Substitutions in an antibody Fv modelled against a nucleotidyltransferase domain-containing protein

The target is a nucleotidyltransferase domain-containing protein from a Spirochaetaceae bacterium.

Target sequence, whose residues carry no prefix: MNWTAEDTREVAQRRLKKEAVRAAALEQRRSAAHEHAAKLAQEIGAADTTVRRIWGFGSVFDRRLRFREGSDIDLAVEGGSIVAWKMSQQSDWKIDWVELEEQDDSMLRSVQSAGVVLYER

Starting Fv, with heavy (H:) and light (L:) chains each numbered sequentially: VH: QVQLQQPGAELVRPGASVKLSCKASGYTFTDRLVNWFKQRPDQGLEWIGRINTILDVIHYNQKFKDKAILTVDRSSSTAYMQLSSLTSEDSAVYYCTRRGNPSNTKKYKEYWGQGTSVTVSS VL: DVVMTQTPLSLPVSLGDQASISCRSSQTFVDSNGDIYFHWYLQKPGQSPKLLIYKVSNRASGVPDRFSGSGSGTDFTLKISRVEAEDLGVYFCSQYYPYLLTFGGGTKLEIK

All structures and changes in binding described here are computed predictions, not laboratory measurements.

The first design, H:p.Arg50Ala + H:p.Ile54Asn + L:p.Tyr97Met, scores below the starting Fv, which remains the working design. Originally, H:Arg50 in CDR-H2 forms salt bridges with Glu99 and Glu102, H:Ile54 grazes Asp105 and Leu108, and L:Tyr97 in CDR-L3 lies against Ile82 and Trp85. The variant cannot be placed reliably on the target. Losing the salt bridges is a plausible cause, but the three substitutions are not separated here.

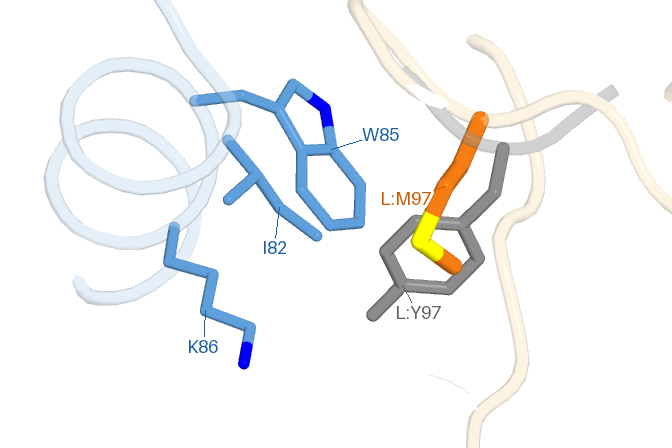
The site of L:p.Tyr97Met near Ile82, Trp85 and Lys86, with old side chains gray, new ones orange and target residues blue throughout the close-ups. These views use one predicted model apiece and draw its polar contacts as dashes; the text goes by what most predictions agree on, which may be fewer bonds.

H:p.Arg32Glu also scores below the working design and is dropped. The CDR-H1 arginine only brushes Asp104, yet with glutamate the model settles on no dependable binding mode. Repulsion from this acidic stretch, which includes Glu101, Glu102 and Asp105, may be responsible.

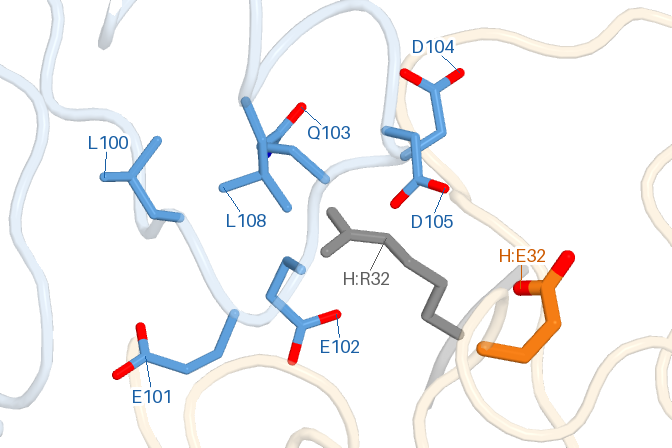
H:p.Arg32Glu beside the target stretch from Leu100 to Asp105, and Leu108.

On its own, L:p.Tyr97Met scores level with the working design and is not kept. Methionine holds no lasting contact where the ring met Ile82 and Trp85. That packing seems dispensable, which points to the heavy-chain substitutions in the first design's decline.

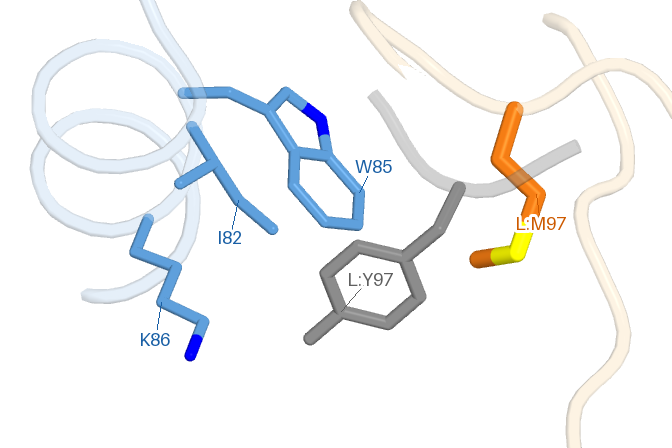
L:p.Tyr97Met with Ile82, Trp85 and Lys86.

With H:p.Arg32Lys, the Fv scores above the working design and replaces it. Lysine keeps a positive charge near the acidic stretch but makes no persistent contact, even with Asp104. The contacts do not explain the gain.

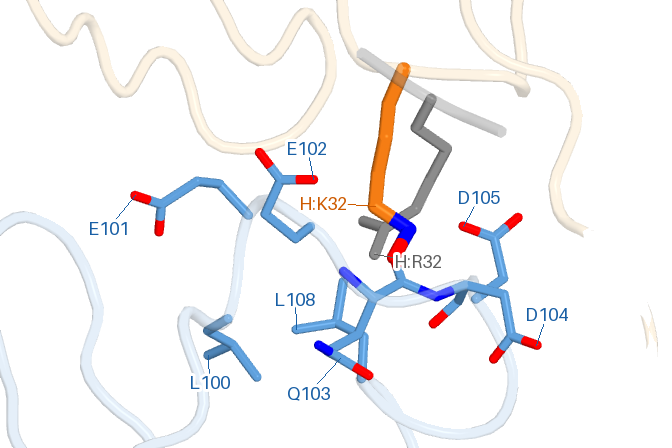
H:p.Arg32Lys with Leu100 through Asp105, and Leu108.

H:p.Asn101Pro + H:p.Pro102Thr + L:p.Phe29Tyr scores above the working design, and all three are carried forward. In CDR-H3, the proline moves back one position, a faint contact from H:Asn101 to Asp104 disappears, and neither new residue steadily engages the target. In CDR-L1, L:Tyr29 rests on Trp85 as phenylalanine did. Elsewhere, H:His59 loses a hydrogen bond to the Gly79 backbone. Moving a proline could reshape the loop, but no contact accounts for the improvement and no single substitution can be credited.

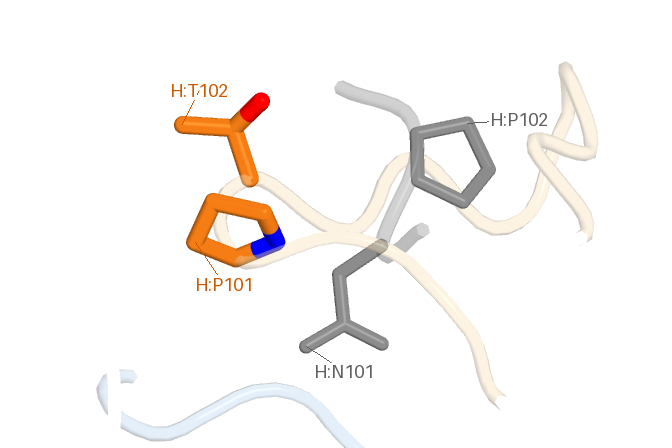
H:p.Asn101Pro + H:p.Pro102Thr, with the old binder laid onto the new pose and no target residue close enough to draw.

H:p.Asn52Ser + H:p.Ile54Tyr + H:p.Arg99Lys scores far below the working design and is discarded. In CDR-H2, H:Ser52 still touches Glu101 but lacks asparagine's hydrogen bond to its backbone. H:Tyr54 leans on Leu108, while H:Leu55 loses that contact and H:Asp56 loses its backbone hydrogen bond to Arg52. H:Asp31 also comes close to the like-charged Asp105. In CDR-H3, H:Arg99 held Glu102 by both a salt bridge and a hydrogen bond to its backbone, and lysine keeps neither. Arginine's longer reach and multiple donors may be needed there, though the blame could be shared.

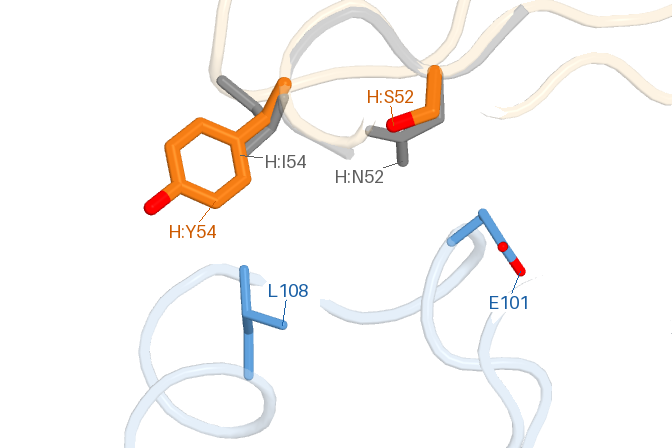
H:p.Asn52Ser + H:p.Ile54Tyr with Glu101 and Leu108.

L:p.Tyr96Lys scores above the working design and takes its place. The CDR-L3 tyrosine lay against Glu99 and hydrogen-bonded to it. Lysine makes a salt bridge with that glutamate and also packs against Glu102, while the backbone of L:Tyr99 gains a hydrogen bond to Glu99. A flexible, positive side chain probably suits this pair of carboxylates better than a neutral ring.

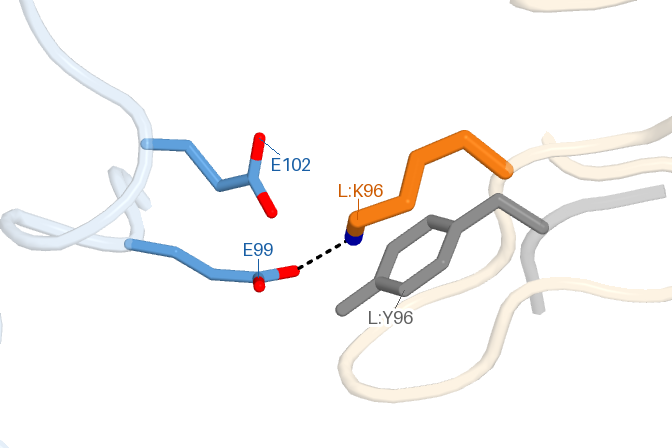
L:p.Tyr96Lys with Glu99 and Glu102.

H:p.Ile54Arg scores below the working design and is set aside. Isoleucine only skimmed Leu108, whereas arginine forms a salt bridge with Asp105. However, H:Asp31 again approaches Asp105, and H:Arg99 loses its hydrogen bond to the Glu102 backbone, even as H:Pro101 gains contact with Gln103 and Asp104. The new ion pair at the edge apparently does not make up for the disturbance around it.

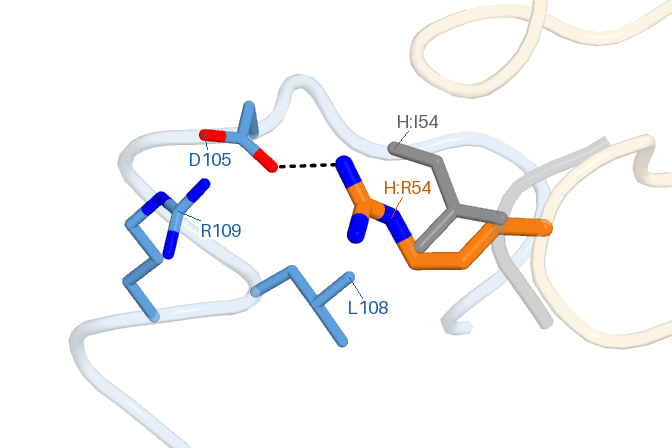
H:p.Ile54Arg with Asp105, Leu108 and Arg109.

Taken alone, H:p.Asn52Ser scores about the same as the working design, so asparagine stays. The hydrogen bond to the Glu101 backbone goes, but serine still touches that residue and H:Leu33 now does too. The bond looks expendable, suggesting that the earlier steep fall owed more to H:Tyr54, H:Lys99 or the combination.

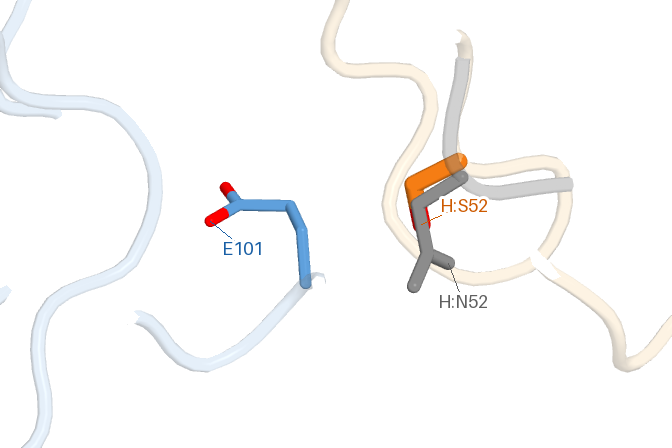
H:p.Asn52Ser with Glu101.

H:p.Ile58Val scores on a par with the working design and is not adopted. Neither side chain at this CDR-H2 position keeps contact with the target, so trimming one methyl group plausibly matters little.

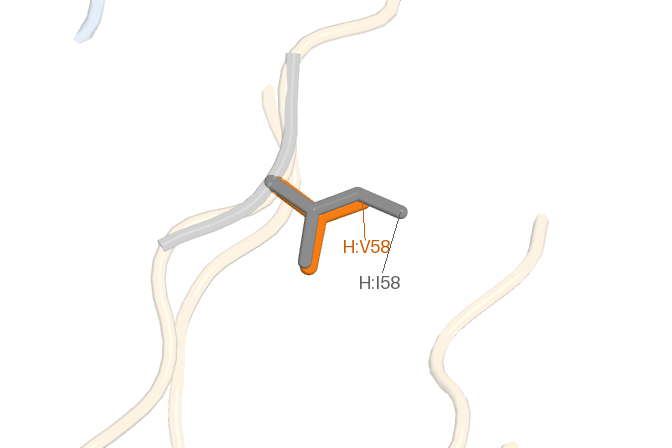
H:p.Ile58Val, with no target residue near enough to draw.

H:p.Lys32Thr + H:p.Leu55Val + L:p.Tyr99Met scores far below the working design and is dropped. H:Thr32 gives up the positive charge and a glancing contact with Asp105. H:Leu55 touched Glu78, Leu100, Glu101 and Leu108, with a backbone hydrogen bond to Arg52, but the shorter valine retains only Leu108. In CDR-L3, methionine still packs near Gly80, Ser81 and Glu99 and keeps the backbone bond to Glu99, but lacks tyrosine's hydrogen bonds to Trp97 and the Gly79 backbone. The Fv shifts, losing hydrogen bonds from H:Arg99 to Glu102 and from L:Ser32 to Asp96. Weakening both chains' contacts at once probably contributes, though the shares are unknown.

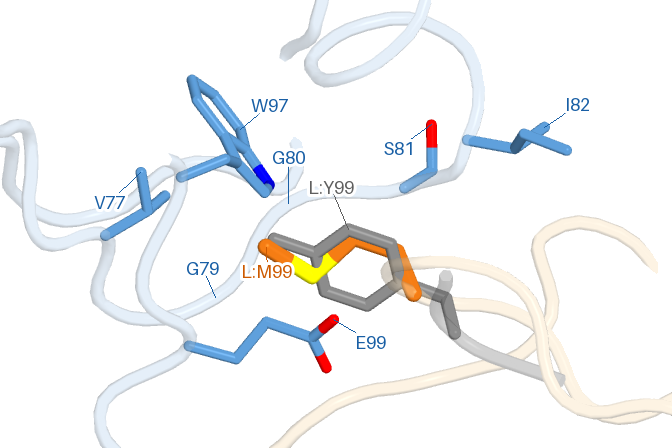
L:p.Tyr99Met with Val77, Gly79, Gly80, Ser81, Ile82, Trp97 and Glu99.

L:p.Tyr97Ile scores neither above nor below the working design, and tyrosine is retained. Isoleucine keeps Trp85 but loses Ile82, while L:Pro98 gains packing against Trp97 and L:Tyr99 against both tryptophans. As with methionine, the position appears to manage without a ring.

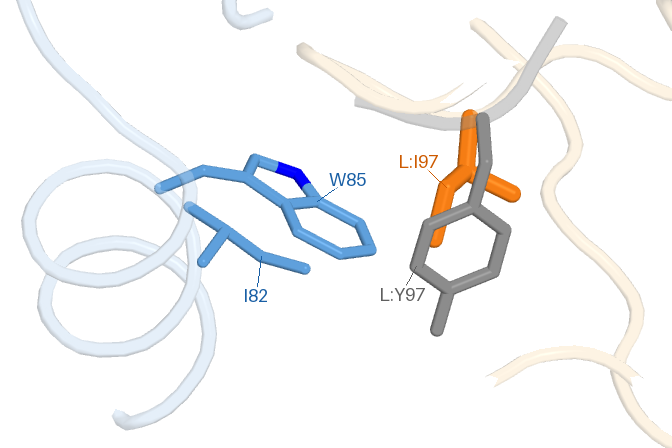
L:p.Tyr97Ile with Ile82 and Trp85.

H:p.Asn52Ser + H:p.Asn104Ser + L:p.Lys96Tyr scores below the working design and is not kept. H:Ser52 again lacks the bond to Glu101, and H:Ser104 in CDR-H3 brushes Asp104 where asparagine had no regular contact. Restoring L:Tyr96 trades the Glu99 salt bridge for a hydrogen bond. L:Tyr99 loses its backbone bond to Glu99, and H:Thr102 gains a hydrogen bond to Glu102 as H:Arg99 loses one. Since H:Ser52 was neutral alone and L:Lys96 helped alone, the reversal is the likeliest cause, although H:Ser104 is never tested separately.

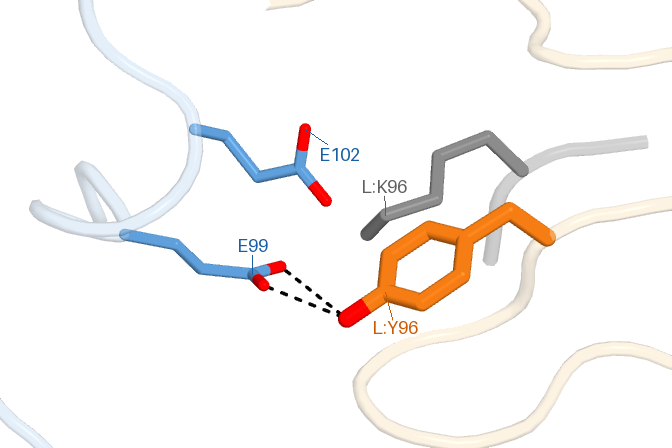
L:p.Lys96Tyr with Glu99 and Glu102.

L:p.Tyr99Leu scores below the working design, which stands. Leucine lies against Thr50 and the Gly79 to Ser81 loop but makes none of tyrosine's hydrogen bonds to Gly79, Trp97 or Glu99. The Fv repositions, and although CDR-H3 gains contacts from Glu102 to Asp104, H:Arg50 loses its salt bridge with Glu99 and its packing on Glu102. Both methionine and leucine accompany a shifted pose, suggesting that tyrosine's ring and hydroxyl help hold the Fv in register.

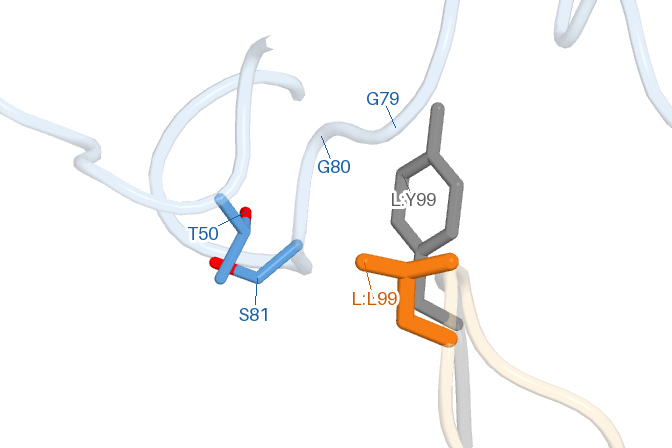
L:p.Tyr99Leu with Thr50, Gly79, Gly80 and Ser81, the old binder laid onto the new pose.

H:p.His59Arg scores far below the working design and is discarded. Arginine preserves this CDR-H2 position's hydrogen bond to the Gly80 backbone but loses histidine's packing against Gly79 and Glu101. H:Asp56 also lets go of Arg52, and H:Arg99 loses both its salt bridge and its hydrogen bond to Glu102. The compact ring seems to fit a space that a long, charged side chain cannot occupy without upsetting other contacts.

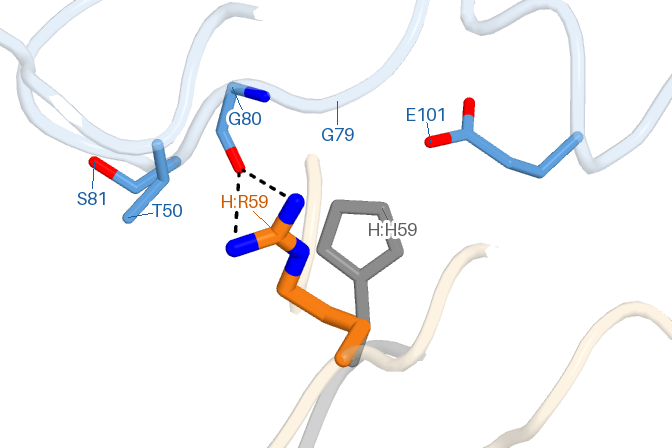
H:p.His59Arg with Thr50, Gly79, Gly80, Ser81 and Glu101.

The best design overall carries H:p.Arg32Lys + H:p.Asn101Pro + H:p.Pro102Thr + L:p.Phe29Tyr + L:p.Tyr96Lys. It scores far above the starting Fv, with a confidently predicted interface.

Its sequence is: VH: QVQLQQPGAELVRPGASVKLSCKASGYTFTDKLVNWFKQRPDQGLEWIGRINTILDVIHYNQKFKDKAILTVDRSSSTAYMQLSSLTSEDSAVYYCTRRGPTSNTKKYKEYWGQGTSVTVSS VL: DVVMTQTPLSLPVSLGDQASISCRSSQTYVDSNGDIYFHWYLQKPGQSPKLLIYKVSNRASGVPDRFSGSGSGTDFTLKISRVEAEDLGVYFCSQKYPYLLTFGGGTKLEIK

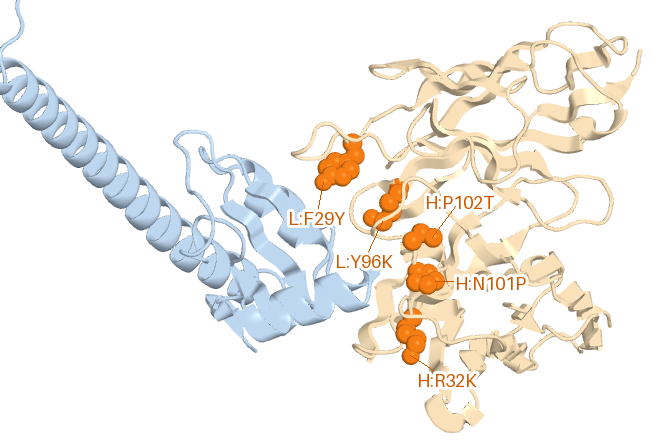
The whole final complex, with the target pale blue, the binder pale orange and side chains that differ from the start as orange spheres.

The predictions favor a binder that meets Glu99, Glu101 and Glu102 with well-placed positive side chains. H:Arg50 forms salt bridges with all three, H:Arg99 holds Glu102, and L:Lys96 pairs with Glu99. Only the lysine's value is isolated, as the arginines are changed only in combinations. Beside the Gly79 to Ser81 loop, the model prefers rings that both pack and hydrogen-bond, namely H:His59 and L:Tyr99. H:Leu55 provides hydrophobic reach to Leu100 and Leu108, L:Tyr29 and L:Pro98 cover Trp85, and L:Ser32 bonds to Lys94 and Asp96. Lysine is the preferred residue of those tried at H:32, while H:52, H:58 and L:97 tolerate the single substitutions tested.

The predictions argue against glutamate at H:32, aliphatic replacements for L:Tyr99, and arginine at H:54 or H:59. Even on this acidic surface, added positive charge appears to help predicted binding only where it leaves the existing contacts with Glu99 and Glu102 intact.